Nanobody variants against chemotaxis protein CheX

Target, CheX from Eubacteriales: MDANHVNPFLRAVELVLGQLGISDIKKGEVKVKDEMYVDRDITAFLGIVGEVKGNVFYSFDFQTAIKIVSCMVGMPVTELREFERSALAELANMITGNAVGGLKGFRDLDITPPSVIMGHDIFFVMGTVPTLMISIESSVGVIEVNFGLES

Starting binder, a 126-residue nanobody: QVQLQESGGGLVQAGGSLRLSCAASGGAFILLNLAWFRQAPGKAREFAAGITGLGSNTDYEDSVKGRFTISRDNAKNTMYLQMNSLKPEDTAVYYCAAGFNFVRRNQREEENYLYWGKGTQVTVSS

This is the structural model for those sequences.
């Protein structure tokens, strides 16, 4: 796990959220974990394939997710139904697509279609890869990014 | 809310060219799949051309393929329709339409577009 992968993801979140009018993006806690564990309300995730490979998880509390989707669609939303979950899946796609472009020195990278899970206390185990967690603060709340990438 | 405004319509002789513009505001433009629909007098509104959010995929109704070119400039939040070799049958009100790219639907169906401009008249004379 290369800690140098933090900045491309932080910059990607800043770029994409900025396009949605979401400001005050700050890096919060960064830590290395033995396993991928998330305890938020909703998680969008996808894979990276190629010279760098692994999984990336974007986790949100309910209110943060609602605020983000509201910015994406330009009107208030109050629920996380199929439409709102699809918006969060696209958010994950946009952030990861931009982050992958910032992983300099690697070629032939691609991303898989995103998936969304609603729930708490989610453990995701993929072999023995350590997980890097970045807590990203914003004007709409915290976005917790968990990823395990191998090169 | 997303707002769309067409411009560039007018009167042109058959064989001529026009370029339509659709300016968008009030939302994240890169999240929008965009299309031009047209409505000839006395007819239903029909798909003419469409373009995905990143601009990599375009689609054209058979009657305009090869003559019309759809494009987008994400820095200016604007979609364009270059119309060449115009025919009297192209006479219609042309509407800009937008729908979210995360809603996976047939690009040609107008029910998949949430936002619509007021339209711009294109008249092609013989």
């Amino acid at each position: 796990m290369d800690a140098n992968h933090v900045n491309p993801f932080l910059r990607a979140v800043e770029l994409v959220l900025g396009q949605l009018g979401i400001s005050d993006i700050k890096k919060g806690e960064v830590k290395v974990k033995d396993e991928m564990y998330v305890d938020r309300d909703i998680t969008a995730f996808l894979g990276i394939v190629g010279e760098v490979k692994g999984n990336v998880f974007y986790s949100f509390d309910f209110q943060t997710a609602i605020k983000i989707v509201s910015c994406m669609v330009g009107m208030p939303v109050t629920e996380l139904r199929e439409f709102e979950r699809s918006a969060l899946a696209e958010l994950a796609n946009m952030i990861t697509g931009n982050a992958v472009g910032g992983l300099k020195g690697f070629r032939d990278l691609d991303i898989t279609p995103p998936s969304v899970i609603m729930g708490h206390d989610i453990f995701f185990v993929m072999g023995t890869v350590p997980t890097l967690m970045i807590s990203i603060e914003s004007s709409v709340g915290v976005i917790e990014v968990n990823f395990g990438l191998e090169s | 809310q997303v707002q769309l405004q067409e411009s560039g319509g007018g009167l042109v002789q058959a064989g001529g060219s026009l370029r339509l513009s659709c300016a968008a505001s009030g939302g994240a433009f890169i999240l929008l799949n965009l299309a031009w629909f047209r409505q000839a007098p006395g007819k239903a509104r029909e798909f003419a051309a469409g373009i995905t959010g990143l601009g990599s995929n375009t689609d054209y109704e058979d009657s305009v393929k090869g003559r019309f070119t759809i494009s987008r400039d994400n820095a200016k939040n604007t979609m364009y329709l270059q119309m060449n070799s115009l025919k009297p049958e192209d006479t219609a009100v042309y509407y800009c339409a937008a729908g979210f790219n995360f809603v996976r639907r047939n690009q040609r169906e107008e029910e998949n577009y949430l936002y619509w401009g007021k339209g711009t008249q294109v008249t092609v004379s013989s």

The site on CheX is mostly helical. It combines nonpolar residues (Leu20, Cys71, Met72, Val73, Phe83, Ala87, Met94) with polar Gln19 and Ser86, acidic Glu90, and the loop residues Gly74 and Met75. All structures and binding outcomes here come from computation, not measurement. Each variant is made from the best design so far, called the parent; the starting binder, which the model cannot confidently place on CheX, is the first parent. Replacements are always in the binder, and numbering is sequential along each chain, with no antibody scheme.

Variant 1. Leucine in place of Phe102, in CDR3, weakens predicted affinity for the target. The replacement trades an aromatic ring for a smaller branched side chain, but neither design has a reliable pose, so contacts cannot explain the loss. Phe102 stays.

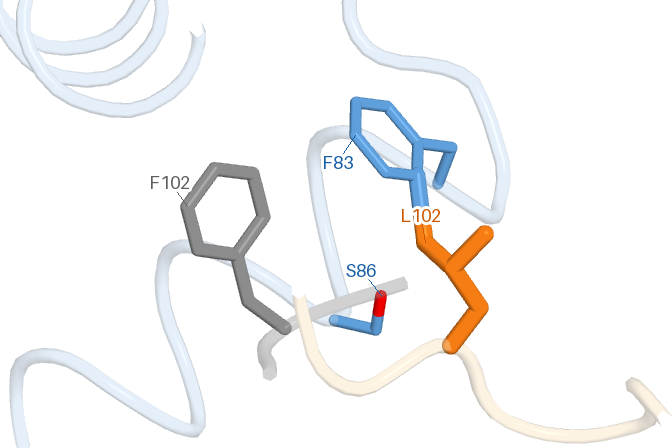
Leucine in place of Phe102 near the target's Phe83 and Ser86, with the old binder laid onto the new pose; old side chains are gray, new ones orange and target residues blue. Each close-up shows one of several predicted models, with close polar atoms joined by dashes; the text follows the consensus of the predictions, so the two can differ.

Variant 2. With serine in place of Gly55 (CDR2), tryptophan in place of Phe100 and valine in place of Glu109 (both CDR3), the variant is predicted to perform better than the parent. A defined pose appears, with Trp100 resting against the target's Val73 and Phe83, a nonpolar patch suited to a broad ring. Ser55 and Val109 make no lasting contact with CheX. Tryptophan is a plausible contributor, though its effect is not isolated. All three replacements carry forward.

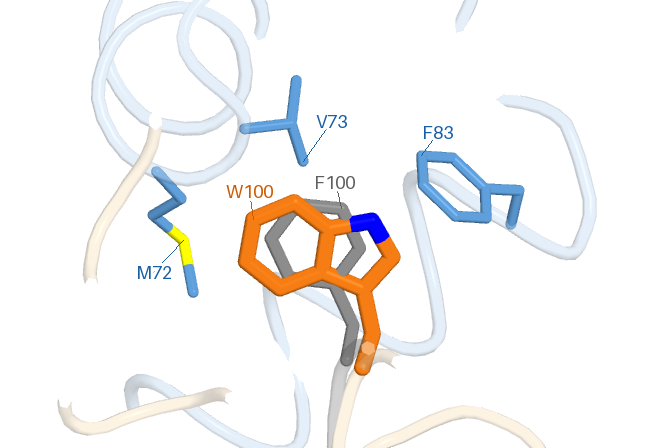
Tryptophan in place of Phe100, with the target's Met72, Val73 and Phe83.

Variant 3. Leucine in place of Asn101, in CDR3, is expected to give far weaker binding than the parent. Asn101 lies against the target's Glu90 and hydrogen-bonds to it. Leucine is similar in size but has no side-chain donor, and the pose becomes uncertain, probably because the carboxylate loses a polar partner. Asn101 stays.

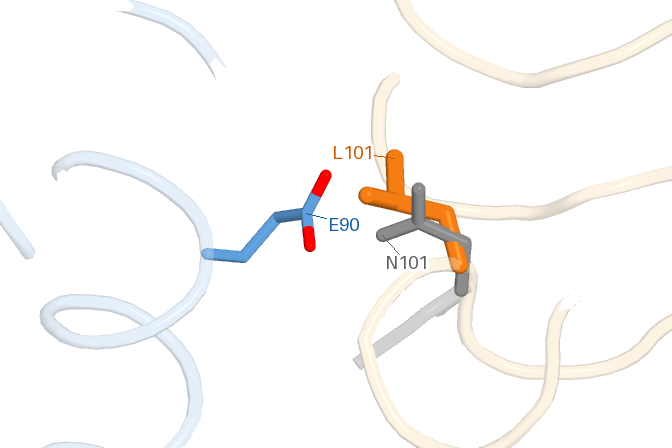
Leucine in place of Asn101, beside the target's Glu90.

Variant 4. Asparagine in place of Ile30, in CDR1, is modelled as a strongly affinity-reducing change. Ile30 only grazes the target's Gln19 and Met94, yet the variant has no dependable pose. So light a contact hardly explains the loss; a polar amide may suit this partly nonpolar surface poorly, or may alter the loop. The parent is kept.

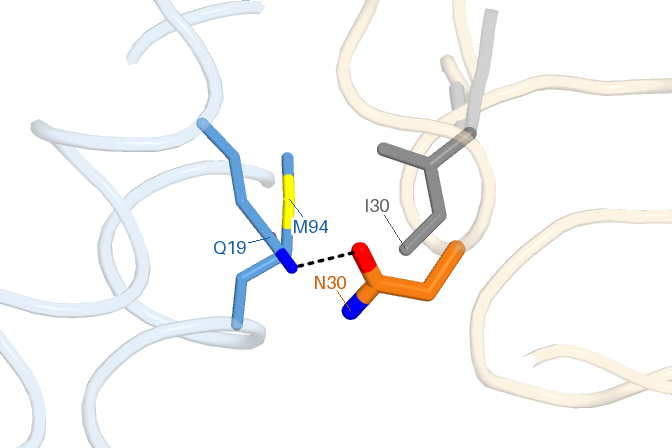
Asparagine in place of Ile30, with the target's Gln19 and Met94.

Variant 5. The binder bearing valine in place of Leu31 (CDR1) and leucine in place of Val103 (CDR3) is predicted to underperform the parent. Leu31 touches the target's Met72 and Met94, whereas the shorter valine keeps only Met94. At 103, firm packing against the target's Phe83 dwindles to a glancing touch. Either loss could matter, and neither replacement is kept.

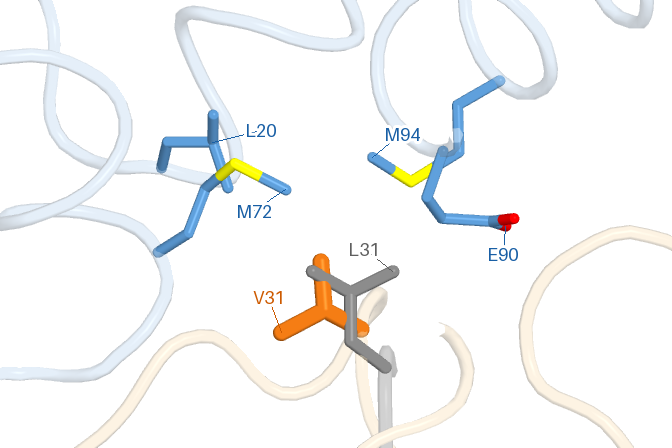
Valine in place of Leu31, with the target's Leu20, Met72, Glu90 and Met94.

Variant 6. After tyrosine in place of Phe102 and alanine in place of Val103, computed binding is far worse than the parent's. Phe102 sits against the target's Phe83, Ser86, Ala87 and Glu90, and Val103 also meets Phe83. The variant cannot be placed with confidence. The added hydroxyl may not fit, and alanine offers less surface to Phe83, but the two effects cannot be separated. The parent stands.

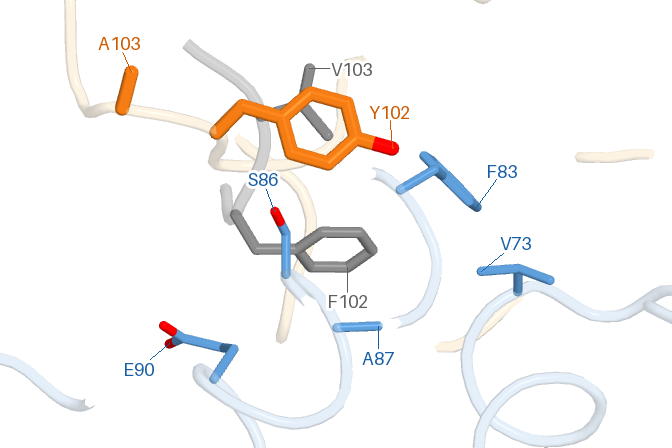
Tyrosine in place of Phe102 and alanine in place of Val103, laid onto the parent's pose near the target's Phe83, Ser86, Ala87 and Glu90.

Variant 7. Leucine in place of Gly99, in CDR3, improves predicted affinity. Neither residue makes a steady contact with CheX, but farther along the loop the binder's Arg104 gains a salt bridge to the target's Glu90. Leucine restricts the backbone more than glycine does, so it may hold CDR3 in a shape that lets the charges pair. This variant becomes the parent.

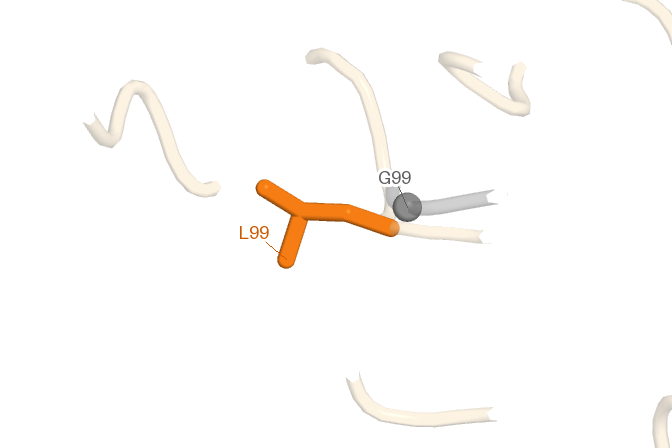
Leucine in place of Gly99, with no target residue close enough to be drawn.

Variant 8. With valine in place of Leu31 and lysine in place of Trp100, the variant performs far worse than the parent in the prediction. The parent's Leu31 meets the target's Met72 and Met94, and Trp100 covers Val73 and Phe83; the variant has no settled pose. Valine shortens one contact residue while lysine brings a charge to a nonpolar patch, and both may contribute. Neither is kept.

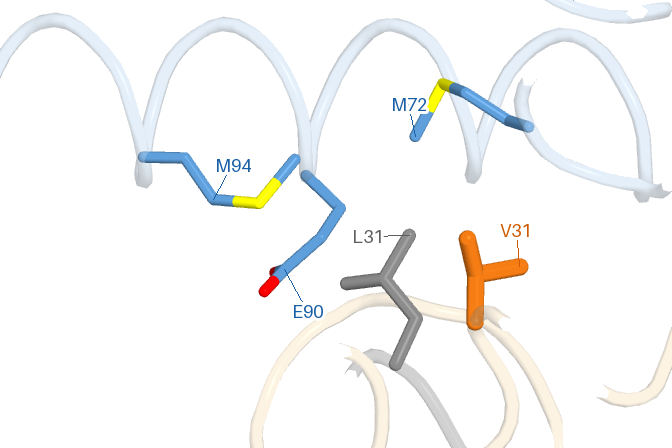
Valine in place of Leu31, with the target's Met72, Glu90 and Met94.

Variant 9. Tyrosine in place of Leu31 together with tryptophan in place of Phe102 is expected to give much weaker binding than the parent. Both enlarge residues that already sit against CheX, one at its two methionines and the other along the helix from Phe83 to Glu90. No reliable pose remains, perhaps because one or both rings fit poorly. The parent is unchanged.

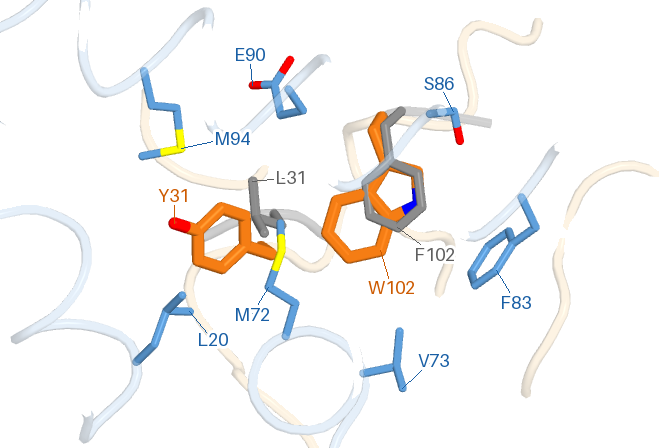
Tyrosine in place of Leu31 and tryptophan in place of Phe102, with target residues including Met72, Phe83, Glu90 and Met94.

Variant 10. Tyrosine in place of Ala28 (CDR1), serine in place of Leu31 and arginine in place of Trp100 together sharply reduce modelled affinity. Ala28 nestles against the target's Met72 and forms a backbone-to-backbone hydrogen bond with it, a close approach that a bulky ring could disturb. Serine and arginine put polar groups where the parent has nonpolar packing. The pose becomes uncertain, with no single cause identifiable, and all three are dropped.

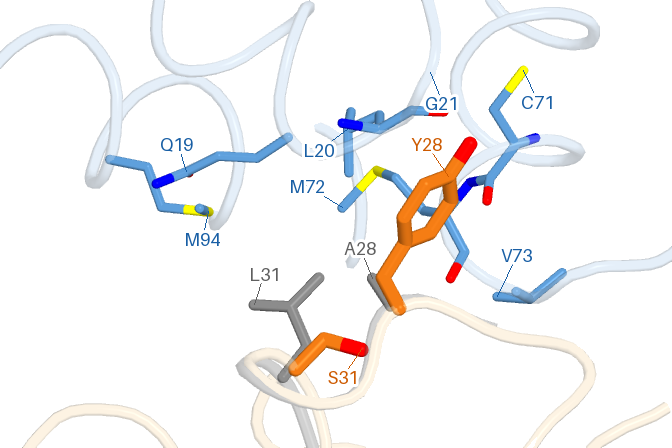
Tyrosine in place of Ala28 and serine in place of Leu31, laid onto the parent's pose near the target's Leu20, Met72 and Met94.

Variant 11. The binder bearing tyrosine in place of Phe102, leucine in place of Val103 and glutamine in place of Arg104 is predicted to fall far short of the parent. The first two alter the packing around the target's Phe83, and neutral glutamine cannot reproduce the salt bridge to Glu90. The model finds no convincing pose. Tyr102 is shared with variant 6, which casts suspicion on it without isolating it. The parent is kept.

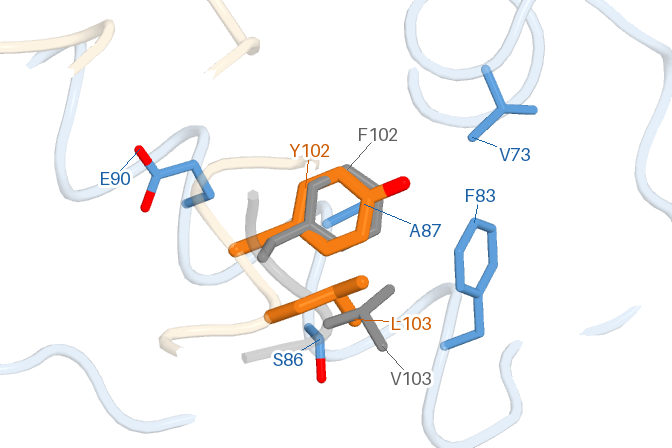
Tyrosine in place of Phe102 and leucine in place of Val103, with the target's Phe83, Ser86, Ala87 and Glu90.

Variant 12. After tyrosine in place of Leu31 and methionine in place of Phe102, computed binding is much worse than the parent's. Tyrosine again changes the contact with the target's Met72 and Met94, while methionine offers a flexible chain where a flat ring lay along the helix. The pose is unresolved, suggesting that shape matters at one or both positions. Neither replacement is kept.

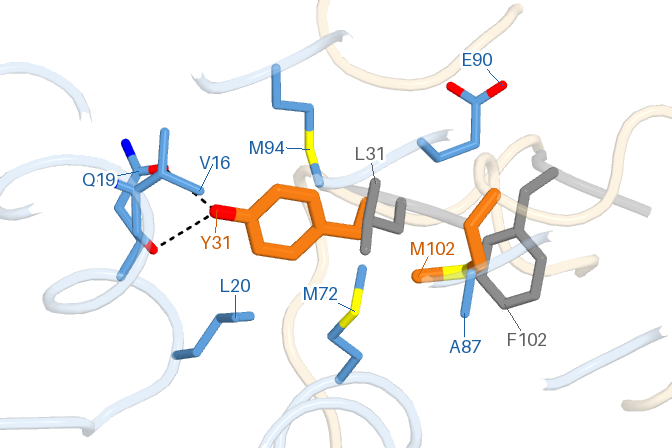
Tyrosine in place of Leu31 and methionine in place of Phe102, with target residues including Met72, Ala87, Glu90 and Met94.

Variant 13. Glutamate in place of Gly26 and lysine in place of Ala28, both in CDR1, greatly weaken predicted affinity. Gly26 brushes the target's Val73 and Gly74, and Ala28 holds the backbone bond to Met72. The variant lacks a trustworthy pose; long, charged side chains may keep the loop from approaching so closely. The parent stands.

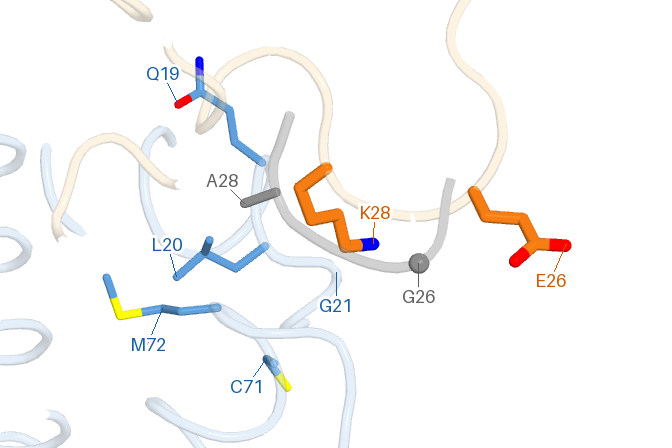
Glutamate in place of Gly26 and lysine in place of Ala28, with target residues including Leu20, Cys71 and Met72.

Variant 14. With phenylalanine in place of Ile30 and leucine in place of Val103, the variant is predicted to perform better than the parent. Ile30 has no steady target contact in this parent, whereas the larger ring reaches the target's Gln19, Leu20 and Met94. Leu103 packs against the target's Phe83, as valine did. The new contacts point to Phe30 as the likelier contributor, though it is not tested alone. Both replacements carry forward.

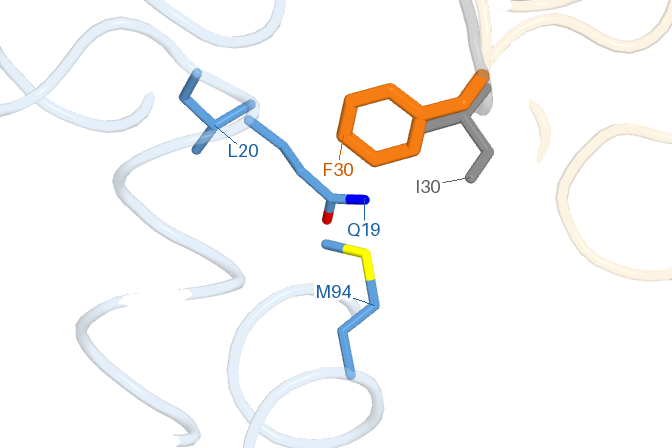
Phenylalanine in place of Ile30, with the target's Gln19, Leu20 and Met94.

Variant 15. Arginine in place of Phe30, tyrosine in place of Leu54 (CDR2) and lysine in place of Phe102 are together expected to give far weaker binding than the parent. Two packing rings become charged chains, and Leu54, which touches the target's Met94, becomes bulkier. No confident placement survives, so any attraction between lysine and the target's Glu90 apparently fails to compensate. The parent is kept.

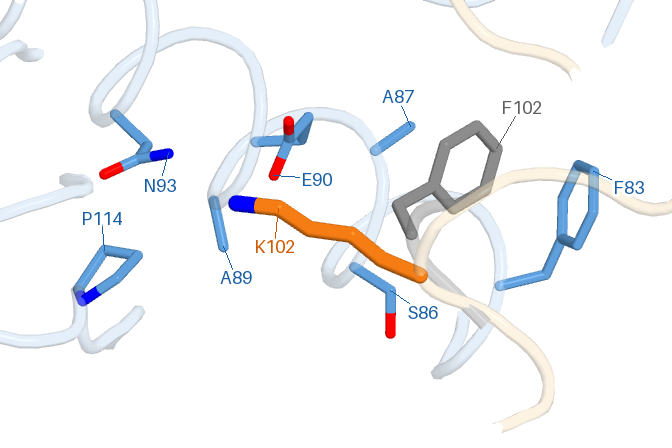
Lysine in place of Phe102, laid onto the parent's pose near target residues including Phe83, Ser86, Ala87 and Glu90.

The best design overall is variant 14, carrying Phe30, Ser55, Leu99, Trp100, Leu103 and Val109. It is predicted to bind far better than the starting binder, with moderate confidence in the modelled interface.

Final sequence: QVQLQESGGGLVQAGGSLRLSCAASGGAFFLLNLAWFRQAPGKAREFAAGITGLSSNTDYEDSVKGRFTISRDNAKNTMYLQMNSLKPEDTAVYYCAALWNFLRRNQRVEENYLYWGKGTQVTVSS

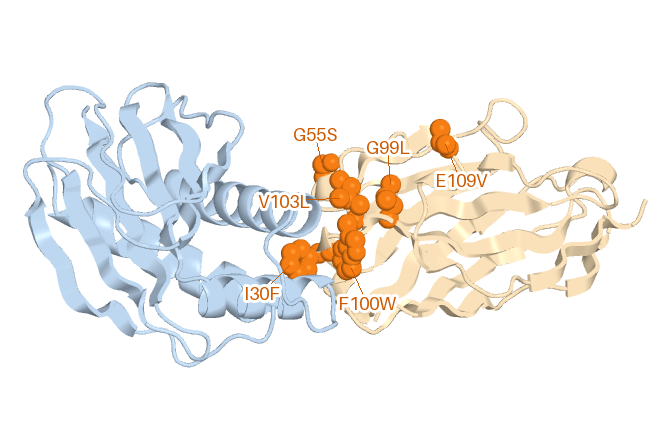
The final complex, with the target pale blue, the binder pale orange and side chains that differ from the start as orange spheres.

The predictions favor a binder that covers two nonpolar patches on CheX and supplies polar partners for its Glu90. At the first patch, the binder's Phe30, Leu31 and Leu54 gather around the target's Met94, with the ring also reaching Gln19 and Leu20, and Leu31 reaching Met72. Small residues suit positions 26 and 28, and backbone hydrogen bonds join the binder's Ala28 and Gln1 to the target's Met72 and Gly74, respectively. At the second patch, the target's Phe83 is met by tryptophan at 100, phenylalanine at 102 and valine or leucine at 103. Glu90 takes a hydrogen bond from Asn101 and a salt bridge from Arg104, the latter apparently helped by Leu99.

The predictions disfavor charged or small polar side chains at the packing positions, extra bulk at 26 and 28, loss of the partners for Glu90, and every tested departure from Leu31 or Phe102. Most of that evidence comes from combined replacements, so it supports the overall pattern more firmly than any single position.